Mutating a minibinder against DELTA-sagatoxin-Srs1a

The binder covers a largely aromatic surface on DELTA-sagatoxin-Srs1a, a protein from Ovalentaria. A target loop presents phenylalanine, isoleucine and tyrosine side chains along with backbone groups available for hydrogen bonding. Beside it lie a strand tryptophan, tyrosines on a helix and several charged residues.

The target sequence, which may be one domain of the protein: MPLPTQRKCTVEIQNKSSSLMLCEPLVYVFKGNCESPLPPTLRPTESGSALFIKKVYTTSGSSGIFTYDIVHESSKECKGRLAVMFAVPYDFNIFYNWYAVGIFSKDKQCNDDLYNEMYYGVQDRFIRGKAKGPSLTHKEGEVTIRASMSDSFKPILKLELCDN

The starting design, a minibinder of 77 residues: FAGATEIREFERPDRGATVYALYSGGLFFLASVTATEILAYSFTRDEMIRLFRNEMKRDYDLTDEEVAEAVRLIRAQ

Backbone model:
Amino acid sequence: MPLPTQRKCTVEIQNKSSSLMLCEPLVYVFKGNCESPLPPTLRPTESGSALFIKKVYTTSGSSGIFTYDIVHESSKECKGRLAVMFAVPYDFNIFYNWYAVGIFSKDKQCNDDLYNEMYYGVQDRFIRGKAKGPSLTHKEGEVTIRASMSDSFKPILKLELCDN
Amino acid sequence: FAGATEIREFERPDRGATVYALYSGGLFFLASVTATEILAYSFTRDEMIRLFRNEMKRDYDLTDEEVAEAVRLIRAQ
């Protein structure tokens, strides 16, 4: 008997920058589990993926955040901390899929406070949207983040790191 | 929902669904109705108020006045 209400969020990350590297991933899971982890590094031109799932036999959905340090590959100079929030609700007919992307200072903690800031808070260092809405573009310094999320109960969240 | 008091109704035309916020038998419900199924989830009064102030407000672009009216109806039950 298949599970009647599978929920998951597949994250696909492309590093399209020429000089920036993503490293030191951290994850905070609000609902669900991280089934396949984030790549430990993504050098210029590299791509990778991660998978977040709901807990089996629950009505909880899949939601959380992850962060990466953004560093200039050659100098190792920190350019900020990428943060990505995703929320895939259990009932997709009542609630919408939401996601957010932002660039914070390197001391920003990957925890429940950051999740609540990106999910509920005033958009300052990040941009938030519904999966059914337009794709997101967030620029900070020399970094551009582009993202989109499928409007489904098993969305693919696509993330691109770009030079400005 | 026979015998239920309707708090608010929402449309999800993208999902072919109508969403209802209801009170019945001491509990509050969010329910979705499509051509093929009805699903409902129960909440306490305080949980329903929090949902209207947060998730429902944001998801359905509710005004402060709309949230206040829903909260008033929830508290009246």
């Amino acid at each position: 008997m298949p599970l009647p209400t599978q929920r998951k969020c597949t994250v696909e990350i492309q590093n399209k920058s020429s000089s920036l590297m993503l490293c030191e991933p951290l994850v905070y899971v609000f609902k669900g589990n991280c089934e396949s982890p984030l790549p430990p590094t993504l050098r210029p031109t590299e791509s990778g993926s991660a998978l977040f799932i709901k807990k089996v036999y629950t009505t909880s959905g899949s939601s959380g955040i992850f962060t990466y340090d953004i560093v200039h590959e050659s100098s190792k100079e920190c350019k900020g901390r990428l943060a990505v929030m995703f929320a895939v609700p259990y009932d997709f007919n009542i609630f919408y899929n939401w996601y957010a992307v932002g660039i914070f200072s390197k001391d920003k903690q990957c925890n429940d406070d950051l999740y609540n800031e990106m999910y509920y808070g005033v958009q300052d260092r990040f941009i938030r949207g519904k999966a059914k809405g337009p794709s997101l573009t967030h620029k900070e310094g020399e970094v551009t983040i582009r993202a989109s999320m499928s409007d489904s109960f098993k969305p693919i969240l696509k993330l691109e790191l770009c030079d400005n | 929902f026979a015998g239920a008091t309707e708090i608010r109704e929402f449309e999800r035309p993208d999902r072919g669904a109508t969403v209802y916020a209801l009170y019945s038998g001491g509990l509050f419900f969010l329910a979705s109705v499509t051509a093929t199924e009805i699903l409902a989830y129960s909440f306490t009064r305080d949980e329903m108020i929090r949902l209207f102030r947060n998730e429902m407000k944001r998801d359905y672009d509710l005004t402060d006045e709309e949230v206040a009216e829903a909260v008033r109806l929830i508290r009246a039950q």

Every structure and binding effect described here is computed rather than measured. Each trial mutates the best design so far and is compared with it.

Trial 1. The binder receives R15→S and E37→H, both in loops. R15 rests against target F92 and N93 and hydrogen-bonds to N93, while E37 makes no lasting contact. Predicted affinity shows a large decline from the starting design. The variant cannot be placed reliably on the target. Shortening R15 is the more obvious suspect, but the mutations are not tested separately, and both are dropped.

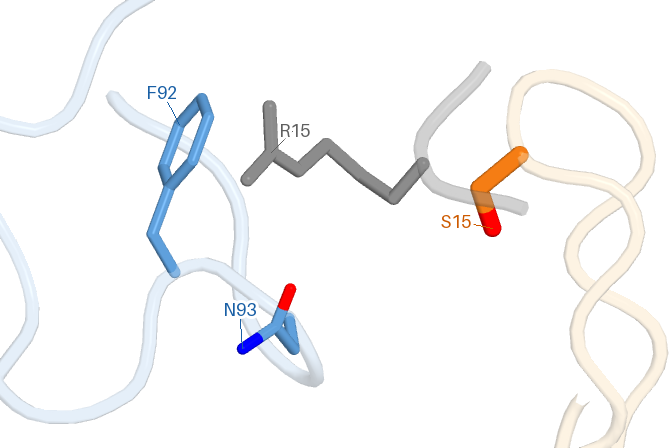
Binder R15→S near target F92 and N93, with the old side chain in gray, the new one in orange and target residues in blue. In every panel, a dashed line is a polar contact in that particular model; some don't hold up in repeat predictions, and the text doesn't count them.

Trial 2. The mutations are A17→G in strand 2, L30→A in strand 3 and Y60→A in the binder's helix. A17 grazes target N93, L30 touches target I94, and Y60 hydrogen-bonds to the I94 backbone while lying against target Y96. The set is predicted to be strongly affinity-reducing and is discarded. No dependable bound arrangement emerges, plausibly because trimming large side chains removes support around I94.

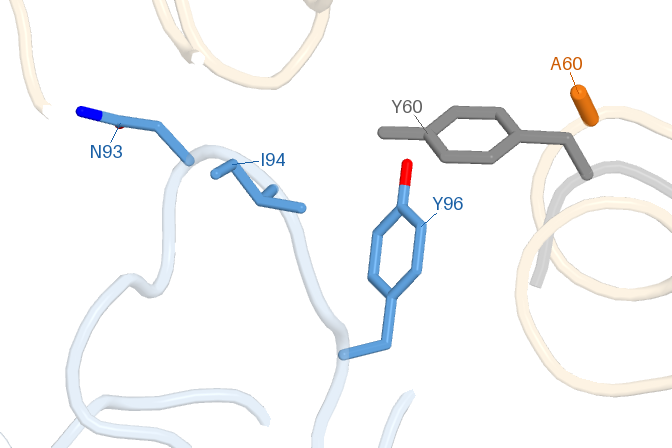
Binder Y60→A with target N93, I94 and Y96.

Trial 3. D14→G removes a binder loop carboxylate that forms a salt bridge with target K132 but also sits near the negative charge of target D151. With this mutation present, the binder's hold is expected to stay about the same. Glycine makes no persistent contact, and binder R12 loses its hydrogen bond to the target N93 backbone. Lost attraction and relieved repulsion may roughly cancel. The starting design is retained.

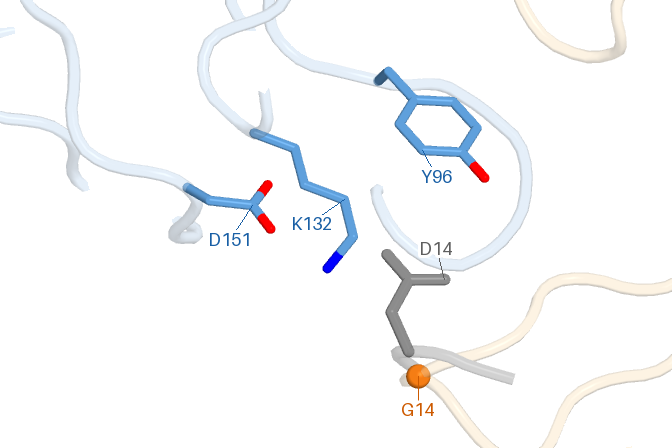
Binder D14→G with target Y96, K132 and D151.

Trial 4. R12→W and R15→Y replace binder arginines with aromatic residues. R12, in strand 1, hydrogen-bonds to the target backbone at F92 and N93 and to target Y96, while R15 contacts F92 and N93. The variant gives a large predicted loss of affinity and is set aside. It has no well-defined position on the target. Bulky rings probably cannot reproduce the flexible reach and hydrogen bonding of arginine, even against an aromatic surface.

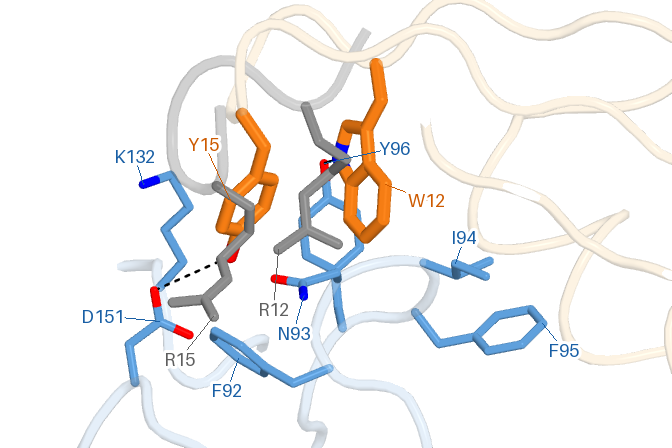
Binder R12→W and R15→Y with target F92 through Y96, K132 and D151.

Trial 5. D59→N turns an acid in the binder's helix into an amide. D59 touches target Y96 and hydrogen-bonds to its backbone and to target W98, while its own backbone bonds to target K130. Carrying this mutation, the binder is predicted to attach more firmly. N59 keeps those interactions and adds contact with target F95, and binder E55 gains a hydrogen bond to target Y119. A neutral group that both donates and accepts hydrogen bonds likely suits these aromatic surroundings better than a charge. N59 is carried forward.

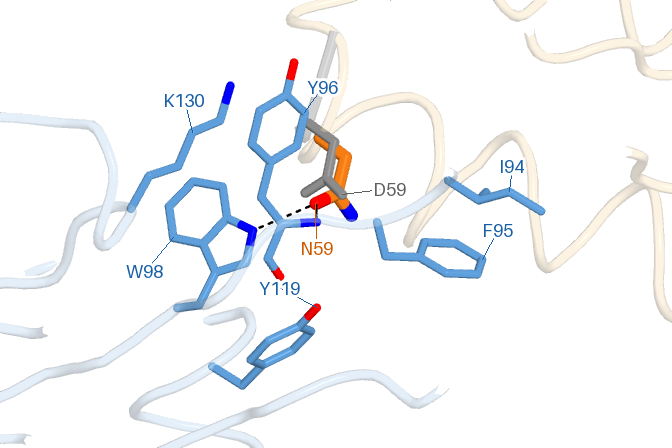
Binder D59→N with target F95, Y96, W98, Y119 and K130.

Trial 6. F43→H alters a strand 4 position with no regular target contact, and N54→G removes a helix side chain that leans on target Y120. Computed affinity shows a large improvement over the best design so far. H43 still makes no lasting contact, and G54 only brushes Y120. Binder N59 gains a hydrogen bond to target Y119, while binder L51, E55 and D61 lose interactions with target F95, Y120 and K130, respectively. The helix may settle differently, but these contacts do not explain so large a gain. Both mutations are kept, with neither credited alone.

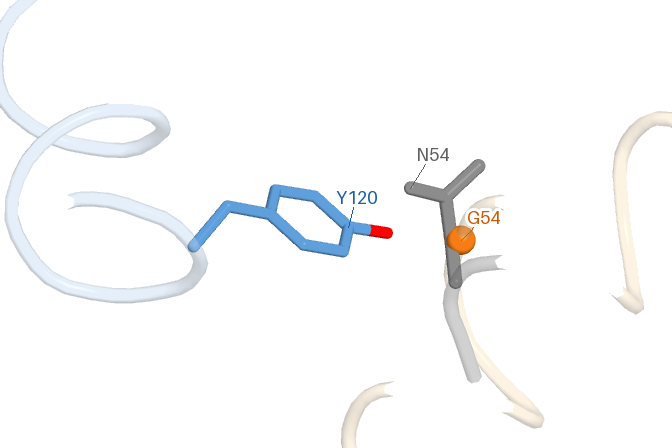
Binder N54→G with target Y120.

Trial 7. R58→K and N59→D change neighbors in the binder's helix. R58 lies against target W98, Y119 and Y120, near the positive charge of target R128, and N59 hydrogen-bonds to W98, Y119 and the target Y96 backbone. The pair is modelled as affinity-reducing. K58 keeps the same neighbors and bonds to the Y119 backbone, but D59 and binder E55 both lack their former bonds to Y119. Given trial 5, restoring the acid probably accounts for at least part of the loss. Neither mutation is kept.

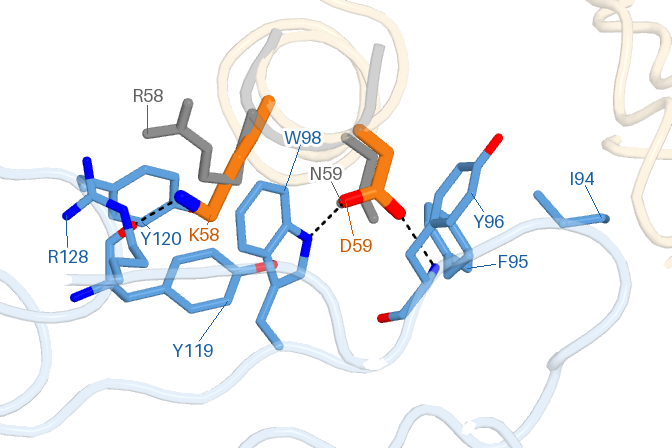
Binder R58→K and N59→D with target Y96, W98, Y119, Y120 and R128.

Trial 8. E55→D shortens a helix residue that touches target F95 and hydrogen-bonds to target Y119, and Y60→F removes the hydroxyl that bonds to the target I94 backbone. With both present, the binder's hold is expected to loosen greatly. D55 still reaches F95 and Y119, whereas F60 touches I94 without a hydrogen bond. Binder R12 also loses its bonds to the target backbone at F92 and F95. The missing hydroxyl is a plausible cause, though D55 may contribute, and the pair is rejected.

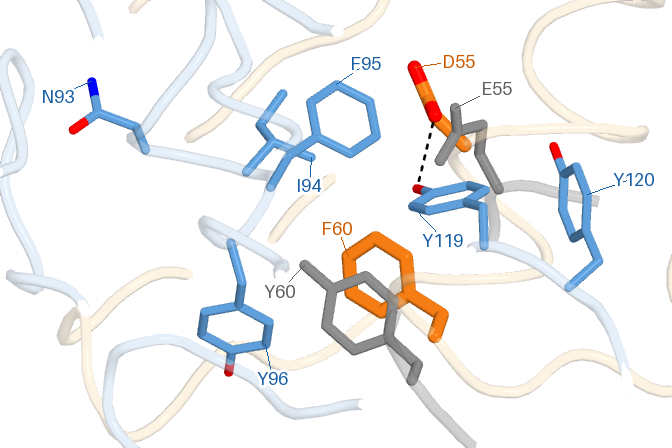
Binder E55→D and Y60→F with target I94, F95, Y96 and Y119.

Trial 9. E55→D is now paired with N59→D. Both original helix residues touch target F95 and hydrogen-bond to target Y119. The variant gives a steep predicted loss of affinity and is dropped. D55 bonds to target Y119 and Y120, but D59 lets go of F95 and Y119. The loss exceeds that in trial 7, which also contains D59, hinting that the shorter acid at position 55 has a cost despite its hydrogen bonds.

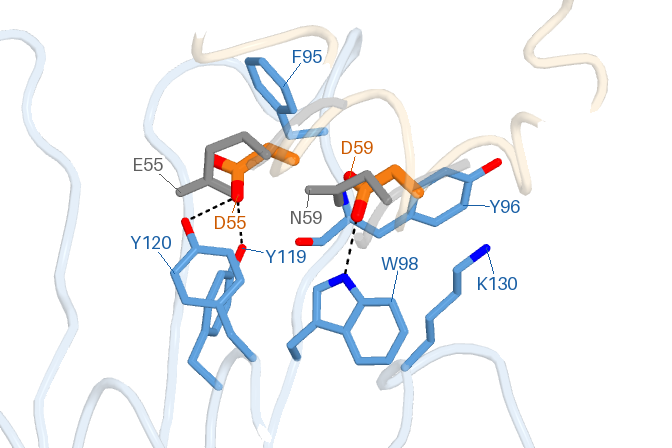
Binder E55→D and N59→D with target F95, Y96, W98, Y119 and Y120.

Trial 10. A2→S changes a binder loop residue with no stable target contact, while L39→A and Y41→H change strand 4. L39 touches target L3, and Y41 rests on target D91 and I94, hydrogen-bonding to D91. Carrying all three mutations, the binder is predicted to attach more firmly. Neither S2 nor A39 engages the target, and H41 only skims D91. This thinner set of contacts does not explain the gain. The three mutations pass together into the best design so far.

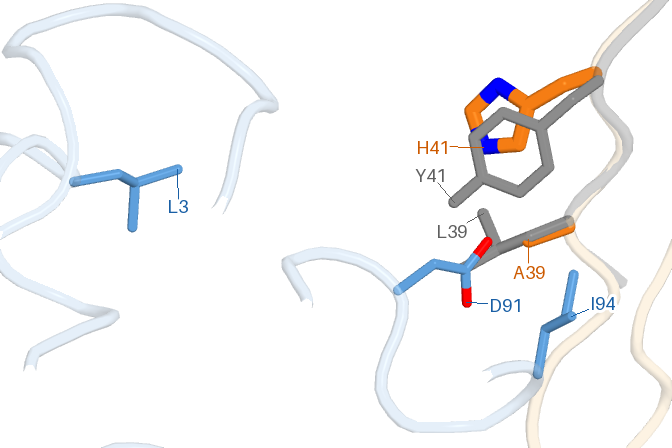
Binder L39→A and Y41→H with target L3, D91 and I94.

Trial 11. E55→D and N59→D are applied again, now to the updated binder, in which E55 and N59 still contact target F95 and Y119. Predicted affinity declines sharply from the best design so far. D55 bonds to target Y119 and Y120, D59 lacks the bond to Y119, and binder R58 loses contact with Y120. The agreement with trial 9 suggests that the cost is local to the helix and its aromatic partners. E55 and N59 stay.

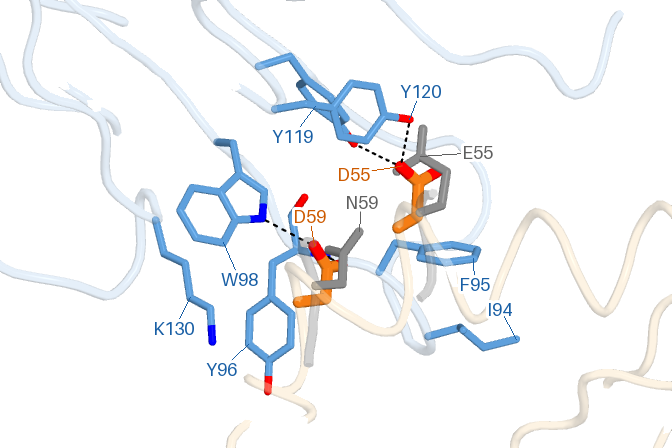
Binder E55→D and N59→D with target I94, F95, Y96, W98, Y119 and Y120.

Trial 12. R15→F replaces the binder loop arginine that touches target F92 and hydrogen-bonds to target N93. The mutation is computed to be affinity-reducing and is not kept. F15 lies against both residues, but its ring cannot supply the hydrogen bond. Binder S32 trades its contact with target I94 for a bond to N93. A long, polar side chain appears to serve position 15 better than nonpolar contact alone.

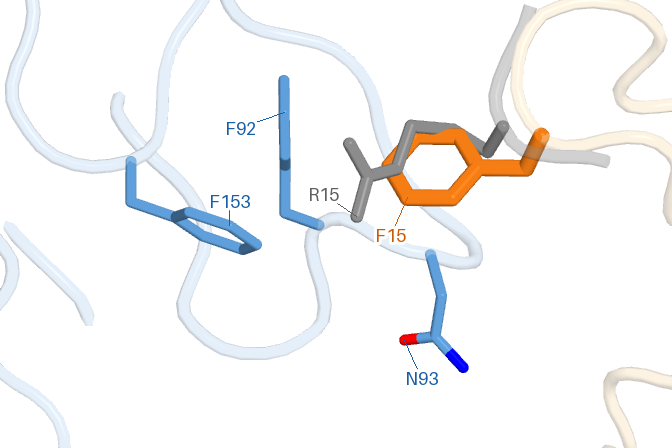
Binder R15→F with target F92, N93 and F153.

Trial 13. R12→Q puts a shorter, neutral side chain in strand 1. R12 at this stage hydrogen-bonds to the target backbone at F92 and F95, and both touches and bonds to target Y96. With glutamine present, the binder's hold is expected to loosen. Q12 keeps the Y96 interactions but bonds to the target backbone at N93 and I94 instead. Binder R15 loses its bond to N93, and binder Y60 its contact with Y96. Glutamine seems only a partial substitute for arginine's reach and charge, and R12 stays.

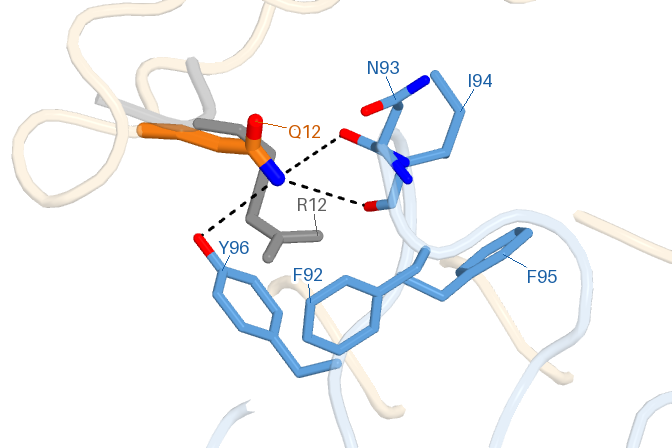
Binder R12→Q with target F92, N93, I94, F95 and Y96.

Trial 14. Y60→I places a branched, nonpolar residue in the helix, where tyrosine bonds to the target I94 backbone and lies against target Y96. The variant gives a large predicted loss of affinity and is discarded. I60 makes only glancing contact with I94, and binder R12 loses its bonds to the target backbone at F92 and F95, as in trial 8. Tyrosine may therefore help position the target loop for R12.

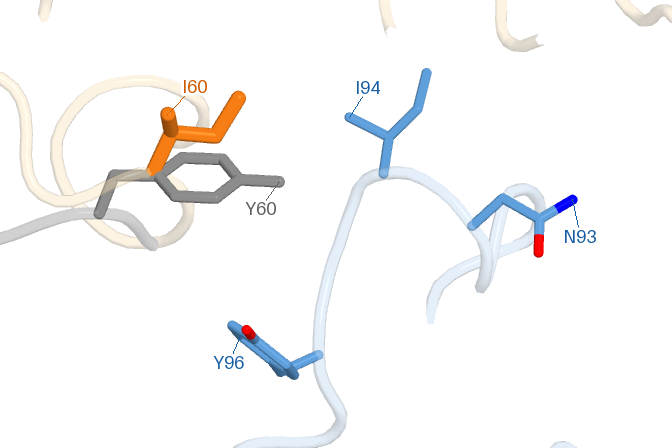
Binder Y60→I with target N93, I94 and Y96.

Trial 15. Y60→A, part of trial 2, is now tested alone, removing the ring that meets target Y96 and the hydroxyl that bonds to target I94. Carrying it, the binder is predicted to attach far less firmly. A60 makes no sustained contact, and binder R12 loses its hydrogen bonds to target F92, F95 and Y96. This mutation alone could account for a large loss in trial 2, although the others there need not be harmless. Y60 is retained.

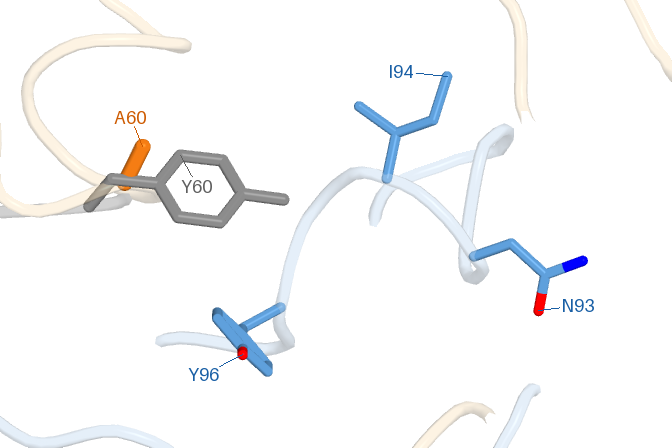
Binder Y60→A beside target N93, I94 and Y96.

Trial 16. N59→R introduces a long, positive side chain into the helix. The asparagine nestles against target F95 and Y96 and hydrogen-bonds to target W98, Y119 and the Y96 backbone. Modelled affinity falls far below that of the best design so far. No reliable complex is obtained, so the new contacts are unknown. Arginine is probably too large for a site that suits a compact amide, and N59 stays.

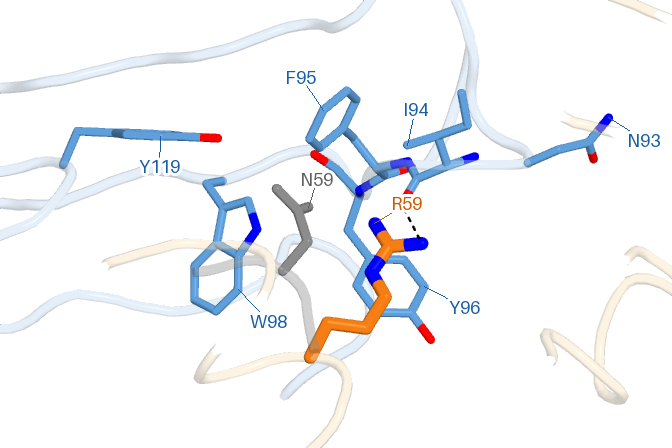
Binder N59→R with target F95, Y96, W98 and Y119.

Trial 17. R12→V and N59→M make two polar binder positions hydrophobic. R12 hydrogen-bonds to target F92, F95 and Y96, and N59 to target Y96, W98 and Y119. The pair is predicted to be strongly affinity-reducing and is rejected. The binder's placement becomes uncertain. Neither new side chain can replace the original hydrogen bonds, which likely matters, but their shares of the loss cannot be separated.

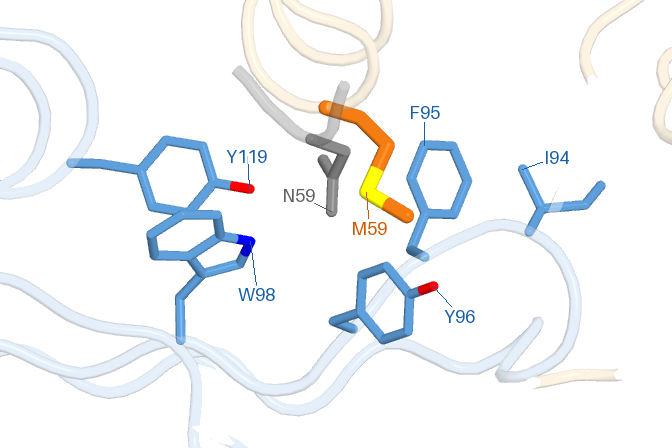
Binder N59→M with target I94, F95, Y96, W98 and Y119.

Trial 18. R12→I changes only the strand 1 arginine that bonds to target Y96 and to the target backbone at F92 and F95. With isoleucine present, the binder's hold is expected to loosen greatly. I12 merely grazes target N93, I94 and Y96, while binder R15 loses its bond to N93 and binder L30 its contact with I94. New interactions, including those of binder D14 with target Y96 and K132, apparently do not compensate. The smaller loss with glutamine suggests that hydrogen bonding matters at position 12, and R12 is kept.

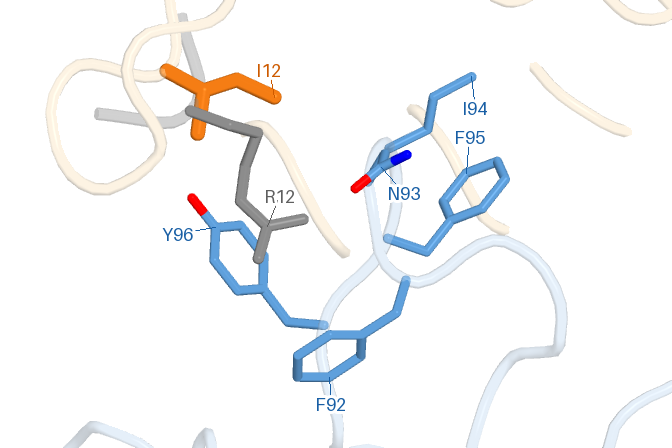
Binder R12→I with target F92, N93, I94, F95 and Y96.

The best design overall comes from trial 10. It carries A2→S, L39→A, Y41→H, F43→H, N54→G and D59→N, has a confidently modelled interface, and is predicted to bind far better than the starting design.

Its sequence: FSGATEIREFERPDRGATVYALYSGGLFFLASVTATEIAAHSHTRDEMIRLFRGEMKRNYDLTDEEVAEAVRLIRAQ

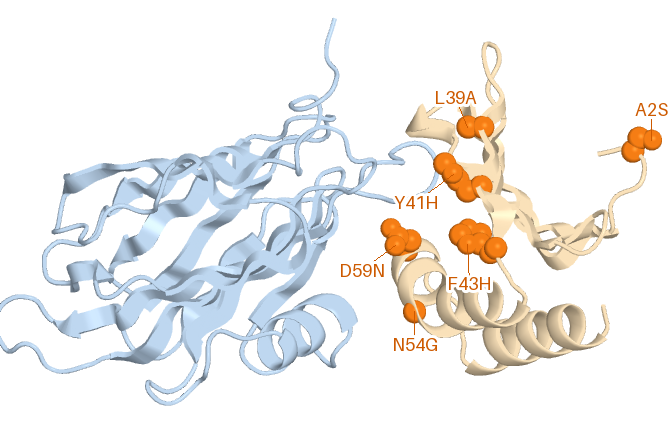
The whole final complex, with the target in pale blue, the binder in pale orange and side chains that differ from the start as orange spheres.

The predictions favor a binder that hydrogen-bonds to the backbone of the target loop from F92 to Y96 while covering its hydrophobic side chains. Binder positions 12, 59 and 60 appear to carry this interface. They favor, respectively, a long arginine that reaches the loop backbone, a compact neutral asparagine that also bonds to target W98 and Y119, and a tyrosine that offers both a ring and a hydroxyl. Around them, binder R15 engages target F92 and N93, and binder E55 and R58 meet target Y119. Binder V19, L30, S32 and M56 cover target I94 and F95, though none is mutated alone.

The predictions disfavor hydrophobic or shorter replacements for binder R12 and R15, an acid or a long side chain at position 59, and loss of the tyrosine at position 60. Aspartate at position 55 is also suspect, although it is tested only in combination. The mutations at positions 2, 39, 41, 43 and 54 are favored only in their groups, for reasons the contacts leave open. Aromatic as this target surface is, the predictions favor keeping well-placed polar groups against it over exchanging them for more hydrophobic ones.